What does a binder see when it settles on this protein? The target is a GNAT-family acetyltransferase from Methanosarcina, and the covered surface has three parts. There is an exposed strand, K2 to G12, dotted with charges (K2, K3, R5, D7, R9) and greasy side chains (L4, Y8, I10). There is a helix around K22 to Y26, leading to F30 and K31. And there is a patch built from L53, P55, F57 and F60.

Target sequence: MKKLRGDYRIQGEGFENQRHDKLIKYSKNFKKIFYIIKSQNQVVGYSVYYIQLTPTFQGFKKKSVVCSISIDRNFRRKGFGEKLLEESIQEMRLNKIASVLLYVNVNNTSAIKLYEKLGFRIIKETKNICGKNERCYEMELNLV

The binder is an 86-residue minibinder. Its strand 3 (G49 to A60) pairs with the target's exposed strand, while helix 1 and helix 2 lie against the rest.

Starting design: MRLRFTVINEKGESAVVEGESDDPDKSELVEDVLNELARAARSLGLSNGSTFDVKVEAEADDEDEMEDIVEYILFGLKLFVGMLPN

Folding the sequences together gives this model.
């Protein structure tokens, strides 16, 4: 059993950029959710999400951030990725996740169209989260 | 894991938030403590720009996890207070 004692002086101020970056960093180390997809009783892919507790005016809400979606190369381009994401979203809705966030390179037009079909909306443009020196859209799907 | 946060405003008024869990998954503990801290911050009149003190007392088997969780909670509280209208 380890003990921690600390006295901290805090000022309740946040810069938009600092707030987002630090919250994402800590969420990645906190909790992950895995969903798998099978075809004919064989695992053919998985998706990974991490949980971000996001402050709102009313308190903290859970948001899920897409970490990865991976389909076995022998099963790609057969709709398993879209199906996995759709089913993962339904499970997250049942588990009281308030919204799903993802980051996508602004030039990945086919992925953006898929996400929009699923109900995601572009929230803002940012950098680096989807890849070093890349322009990224943050997209959000509200589940409540 | 056992967590205790004492939030103290500039007037010296304080509120204590405690939580504990033996669950290997600490996500519910952290969520509960953060929402209790949000309520405590409101009750203490904290808002954007407020300066306040937090005394932390924690016990856990995993020191690195404990430190990460305490940092996460303190940062979340800072952001929440920064969102409150003054």
């Amino acid at each position: 059993m380890k003990k921690l004692r600390g006295d901290y002086r805090i000022q309740g101020e946040g810069f938009e950029n600092q707030r987002h970056d630090k919250l994402i960093k800590y969420s990645k180390n906190f909790k992950k959710i895995f969903y798998i997809i099978k075809s004919q009783n064989q695992v053919v892919g998985y998706s990974v999400y991490y949980i971000q507790l996001t402050p709102t005016f009313q308190g903290f809400k859970k948001k899920s951030v897409v970490c990865s979606i991976s389909i076995d190369r022998n099963f790609r381009r057969k709709g398993f990725g879209e199906k996995l994401l759709e089913e993962s979203i339904q499970e997250m809705r049942l588990n009281k996740i308030a919204s799903v966030l993802l980051y996508v390179n602004v030039n990945n037009t086919s992925a953006i169209k898929l996400y929009e079909k699923l109900g995601f909306r572009i929230i803002k443009e940012t950098k680096n989260i989807c890849g070093k020196n890349e322009r990224c859209y943050e997209m959000e799907l509200n589940l409540v | 894991m056992r967590l205790r946060f004492t939030v103290i405003n500039e007037k010296g008024e304080s509120a204590v938030v405690e939580g504990e869990s033996d669950d290997p998954d600490k996500s519910e503990l952290v969520e509960d403590v953060l929402n209790e801290l949000a309520r405590a911050a409101r009750s203490l009149g904290l808002s954007n720009g407020s300066t306040f003190d937090v005394k932390v007392e924690a016990e856990a088997d995993d020191e690195d996890e404990m430190e990460d969780i305490v940092e996460y909670i303190l940062f979340g509280l800072k952001l929440f207070v920064g969102m409150l209208p003054n």

The structures here are computed models, and whether a mutation helps, hurts or leaves binding alone is also a computed judgement, not a measurement. The starting design is our first working design; a mutant replaces it only if predicted to bind better.

### S27R

Binder S27 sits on helix 1, against the target's F30 and K31. Suppose arginine takes its place. Any predicted binding penalty from S27R? Yes, a penalty, so the working design stays as it is. The model can't settle R27 into a reliable position. A likely reason is charge: a positive side chain has little to gain beside K31.

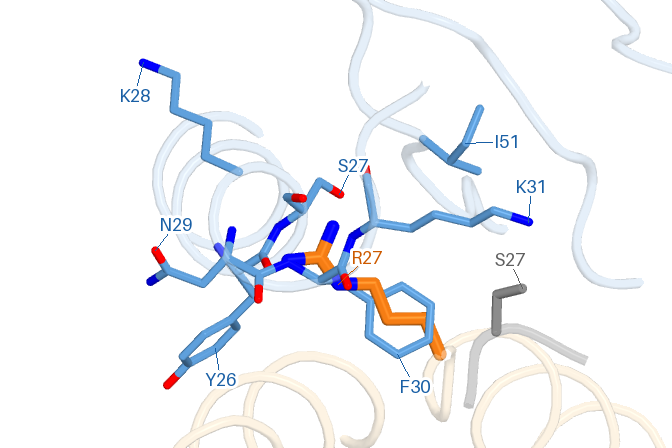
Close-up of S27R near the target's F30 and K31, with the old side chain in gray, the new one in orange and the target in blue. The close-ups each come from a single predicted structure, whose polar contacts are dashed; the text counts only contacts that most of the models share.

### T51V/V56N

Now two mutations on strand 3. T51 packs against the target's R9; V56 packs on L4 and Y8, and its backbone pairs with G6. With T51V/V56N, is binding predicted to tighten or loosen? Tighten, so both mutations are carried forward. V51 now touches Q11 as well as R9. N56 keeps the backbone pairing, and its side chain hydrogen-bonds to Y8 and to the backbone of G6. Elsewhere, binder E59 and E63 form salt bridges with K3 and K2. Which mutation helps? The pair alone can't tell us.

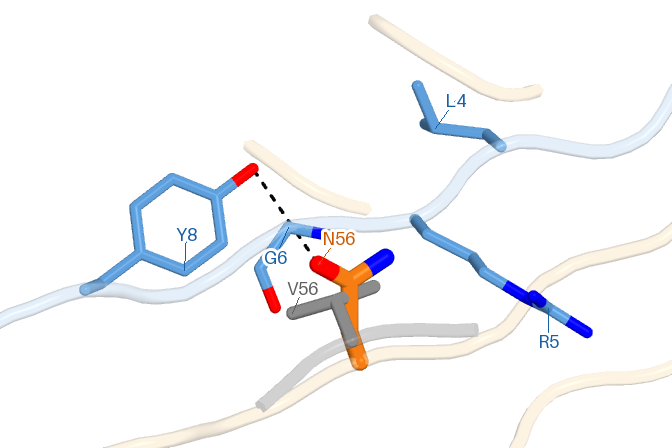
Close-up of V56N beside the target's L4, G6 and Y8.

### K78Q

K78, on helix 2, packs on the target's I10 and makes both a salt bridge and a backbone hydrogen bond with E13. We want a binder at least as good as the working design. Is the K78Q mutant predicted to clear that bar? Yes, and to surpass it; Q78 joins the working design. The contacts with E13 are missing from this model, but Q78 still packs on I10, and its side chain hydrogen-bonds to the backbone of Q11. Perhaps a neutral polar side chain suits this spot better than a charged one.

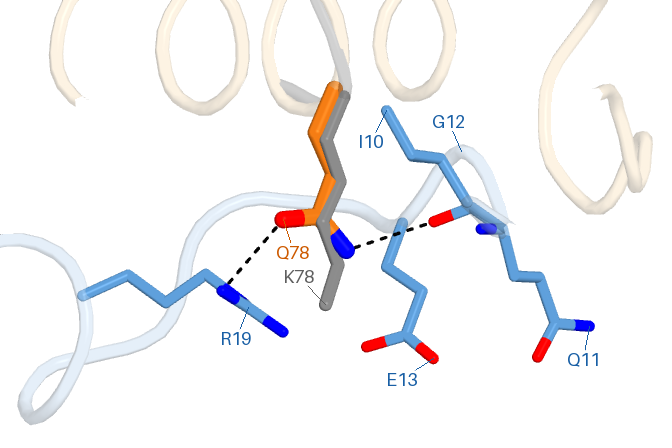
Close-up of K78Q near the target's I10, Q11 and E13.

### L79Q

One residue along, L79 packs on the target's F15, R19 and P55. Does L79Q carry a predicted binding penalty? It does, and the mutation is dropped. Q79 only grazes E13, F15 and P55. The probable cause is polarity: glutamine is a weaker partner than leucine for a largely greasy pocket.

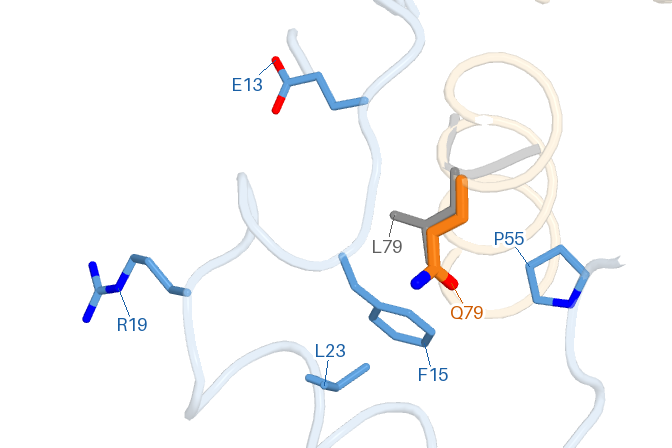
Close-up of L79Q among the target's F15, R19 and P55.

### S27A

Back to binder S27, which in the working design packs on F30 and hydrogen-bonds to K31. What if we trim it to alanine: tighter or looser? Looser, the model predicts, and serine stays. A27 still touches F30 but has no hydrogen bond to K31. Losing that polar partner probably explains the drop.

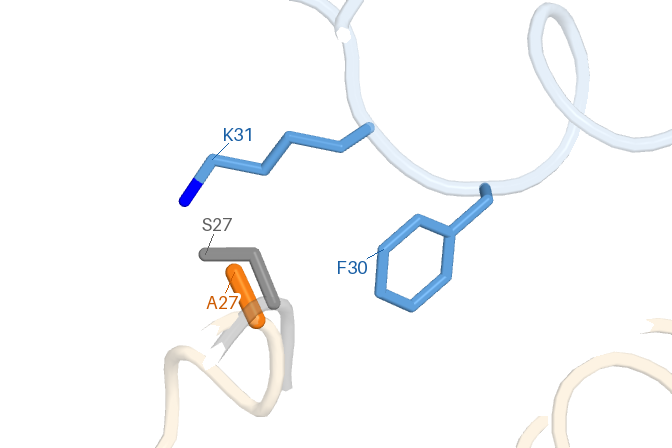
Close-up of S27A beside the target's F30 and K31.

### L34I/R42N/A60E

Three mutations at once. On helix 1, L34 packs on the target's L53 and F60, while R42 packs on F57 and hydrogen-bonds to its backbone. On strand 3, A60 pairs backbone to backbone with K2. Is this mutant predicted to match the working design? No, it falls far short, and all three mutations are discarded. None of the new residues has a trustworthy position, so the model can't say which one does the damage.

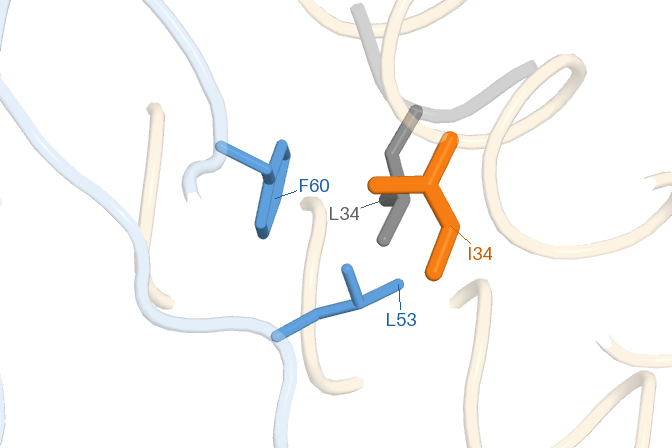
Close-up of L34I near the target's L53 and F60.

### F52Q

F52 lies mid-strand, pairing with the backbone of the target's I10 and packing on its side chain. Any predicted penalty from F52Q? Yes, and phenylalanine stays. Q52 keeps both contacts, yet nearby binder G49 loses its backbone hydrogen bonds to Q11 and G12, and D25 its salt bridge with K31. Glutamine is probably a poorer match for greasy I10 than an aromatic ring.

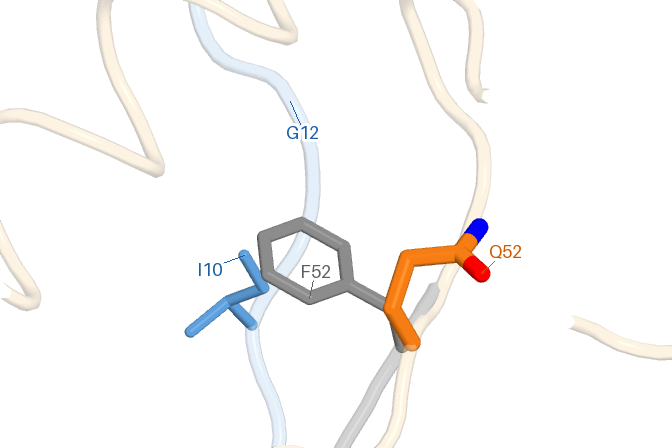
Close-up of F52Q against the target's I10 and G12.

### K26R/S50G/F52W

Could a larger aromatic do better at 52? Here F52W arrives with S50G, where S50 pairs through its backbone with the target's G12, and with K26R, where K26 merely grazes F30. Is binding predicted to tighten or loosen? Loosen, so none of the three is kept. No new residue holds a steady contact, and G49 again loses its bond to Q11. The strand's grip seems weaker, but the blame can't be divided.

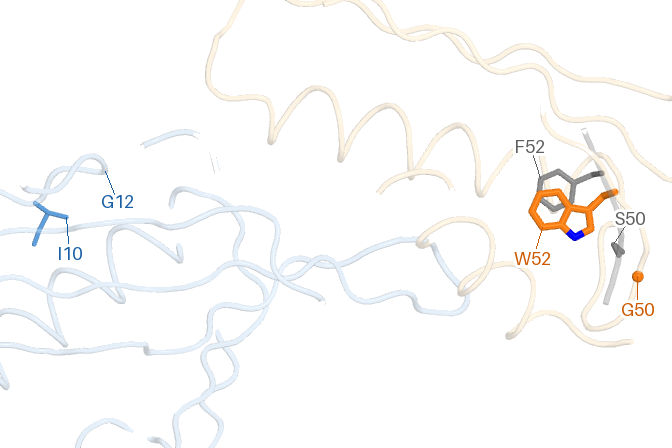
Close-up of F52W and S50G near the target's I10 and G12.

### A60G

At the end of strand 3, A60 offers the target's K2 a backbone pairing and nothing more. If we strip it to glycine, does the mutant hold its own? It is predicted to do better than that, and G60 enters the working design. The pairing with K2 is unchanged, so the contacts don't explain the gain.

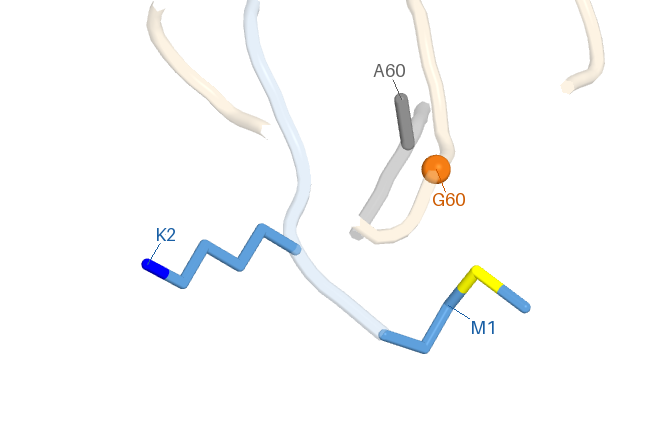
Close-up of A60G beside the target's M1 and K2.

### L74Q/L79A

Two leucines on helix 2 change together: L74, which packs on the target's Y8 and I10, and L79, which packs on F15, R19 and P55. Is there a predicted cost? Yes, and both leucines stay. Q74 keeps Y8 but loses I10, and A79 barely reaches E13 and P55. Less greasy surface is the likely common thread, though the two effects can't be separated.

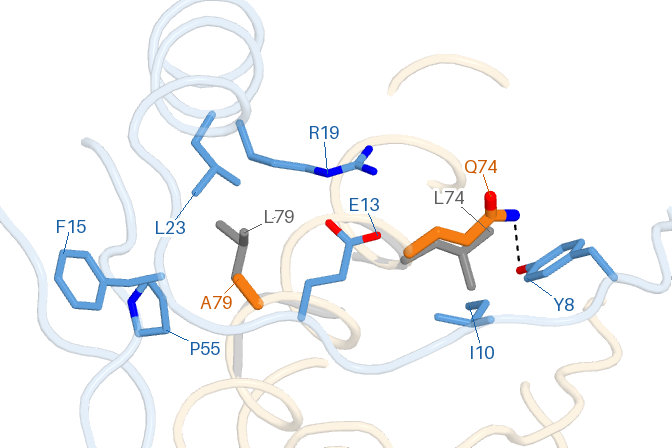
Close-up of L74Q and L79A near the target's Y8, I10, F15 and P55.

### D53Q/N56V/L79Q

D53 forms a salt bridge with the target's R9. N56 pairs with the backbone of G6 and packs on Y8. L79 holds F15, R19 and P55. With D53Q/N56V/L79Q, which way is binding predicted to move? Toward looser, so the working design is unchanged. Q53 turns to D7 and gives up R9, V56 keeps its partners, and Q79 is left with F15 alone. L79Q also did poorly by itself, which makes it a fair suspect, but not a proven culprit.

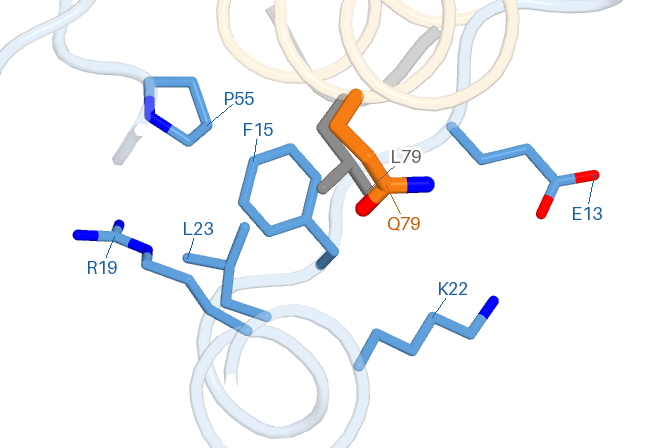
Close-up of L79Q near the target's F15, R19 and P55.

### V30L

On helix 1, V30 packs on the target's F30 and L53. Leucine is just as greasy and only slightly larger. Is the V30L mutant predicted to be at least as good? No, it falls far short, and valine remains. L30 keeps F30 but not L53. Since greasiness hardly changes, size is the likelier problem.

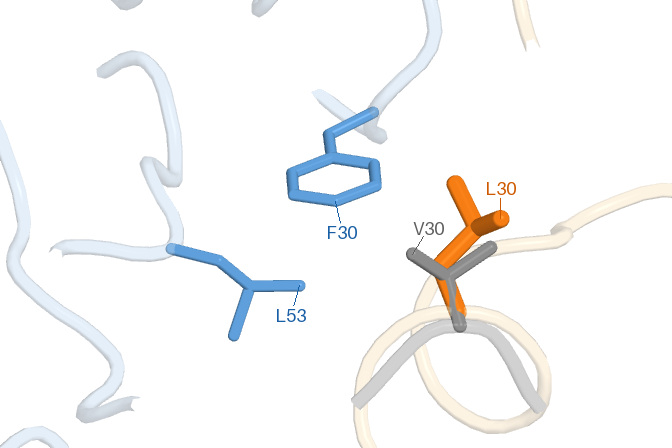
Close-up of V30L beside the target's F30 and L53.

### N56V

Now the mutation at 56 comes alone. N56 pairs with the backbone of the target's G6 and packs on Y8. Does returning it to valine cost anything? Nothing, by prediction; it's a bonus, and V56 is carried forward. V56 makes the same two contacts, while elsewhere binder E71 gains a salt bridge with K25. A greasy side chain probably suits Y8 better. So asparagine looks unlikely to be what made the earlier T51V/V56N pair succeed.

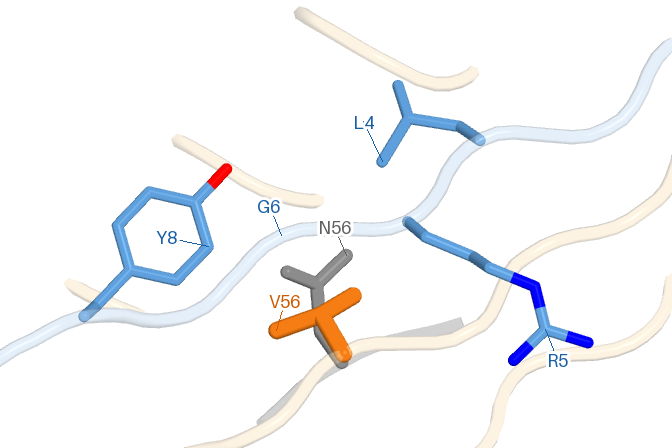
Close-up of N56V near the target's L4, G6 and Y8.

### V54L/K55Y

Next door, V54 pairs with the backbone of the target's Y8, and K55 just brushes G6 and D7. Do larger side chains here tighten or loosen the predicted grip? They loosen it badly, and both mutations are rejected. L54 keeps its pairing and adds I10; Y55 packs on D7. Yet binder E57 loses its salt bridge with R5, L74 loses I10, and F80 loses P55. The added bulk may disturb these neighbors, but we can't say which mutation matters more.

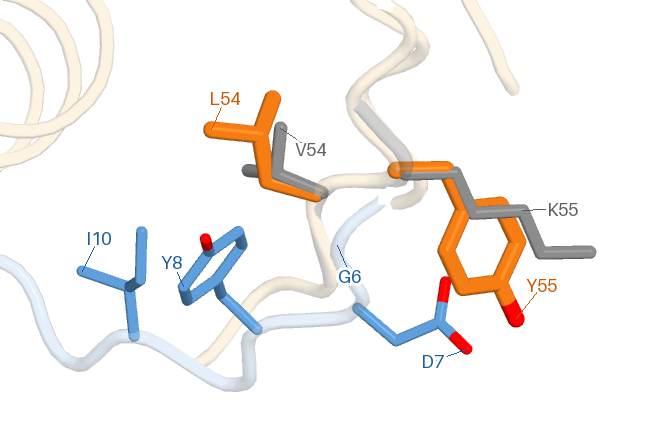
Close-up of V54L and K55Y near the target's D7, Y8 and I10.

### L34Y/G60P

L34 packs on the target's F60, and G60 pairs with the backbone of K2. Can tyrosine and proline replace them without loss? The prediction is no, by a wide margin, and neither is kept. Neither new residue is reliably placed. Proline generally suits strand pairing poorly, which may contribute, but tyrosine's share is unknown.

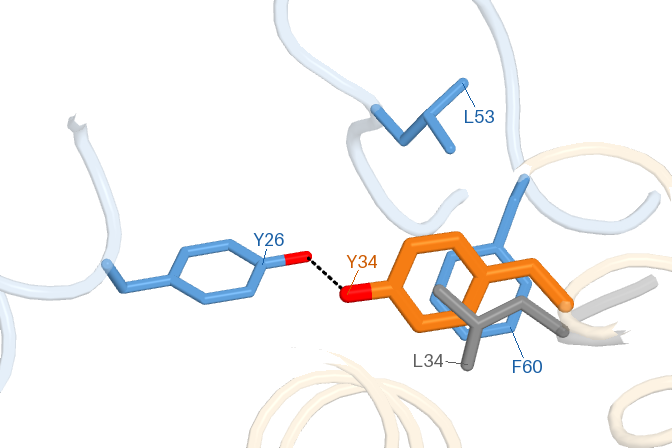
Close-up of L34Y near the target's L53 and F60.

### N35Q/E67D/F80Y

N35 hydrogen-bonds to the backbone of the target's F60, E67 packs on L4, and F80 packs on P55, G59 and F60. Any predicted penalty from changing all three? None; the mutant is predicted to bind better, and all three mutations are kept. Q35 holds its hydrogen bond and also packs on F60. D67 barely meets L4. Y80 keeps its packing and adds a hydrogen bond to the backbone of F57. Tyrosine's mix of ring and polar group plausibly helps, but the three can't be told apart.

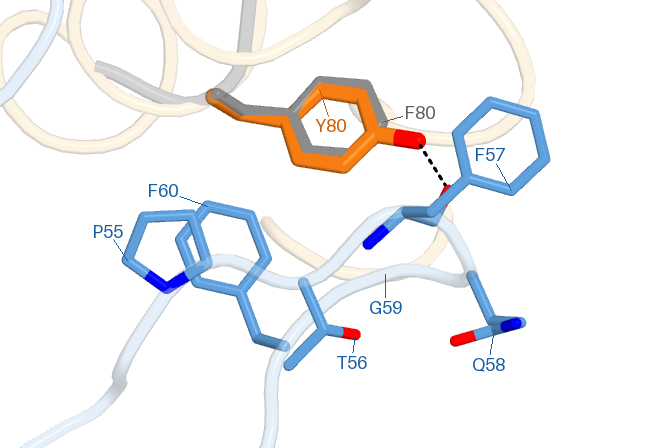
Close-up of F80Y near the target's P55, F57, G59 and F60.

### The design we end with

The last mutant is the overall best, predicted to be far better than the start. It carries T51V, K78Q, A60G, N35Q, E67D and F80Y, with V56 back to its original valine.

Final design: MRLRFTVINEKGESAVVEGESDDPDKSELVEDVLQELARAARSLGLSNGSVFDVKVEAEGDDEDEMDDIVEYILFGLQLYVGMLPN

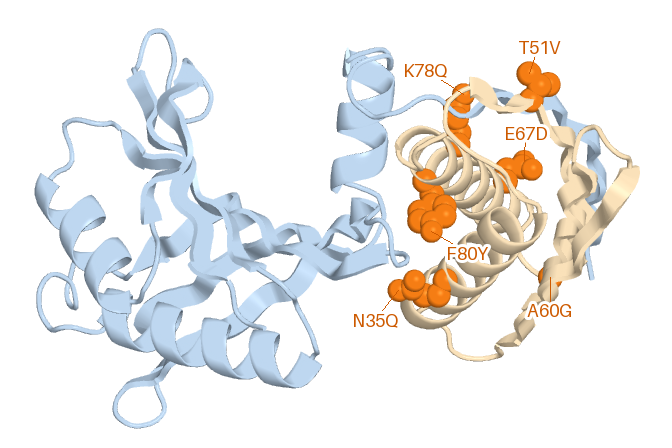
The whole final complex, with the target in pale blue, the binder in pale orange and the side chains that differ from the start as orange spheres.

So what does this target want from a binder? The predictions favor a strand that pairs along K2 to G12, with phenylalanine at 52 over I10 and valine at 56 against Y8. Valine at 51 looks favorable too, though it was never tested alone. At 60, glycine is preferred to alanine, while glutamate and proline appear only in mutants that fail.

On helix 1, position 27 favors a small polar serine near K31: both arginine and alanine cost binding. Position 30 favors valine over leucine. Leucine at 34 is the safe choice, since isoleucine and tyrosine appear only in failing combinations.

On helix 2, leucine at 79 matters for the greasy pocket, and glutamine is a poor substitute. Position 78 prefers neutral glutamine to lysine, and tyrosine at 80 is promising beside P55 and F60, though unproven by itself. Avoid, then, polar replacements in greasy contacts, extra positive charge near K31, and added bulk where the fit is already close. Whether any of these designs truly binds remains unknown.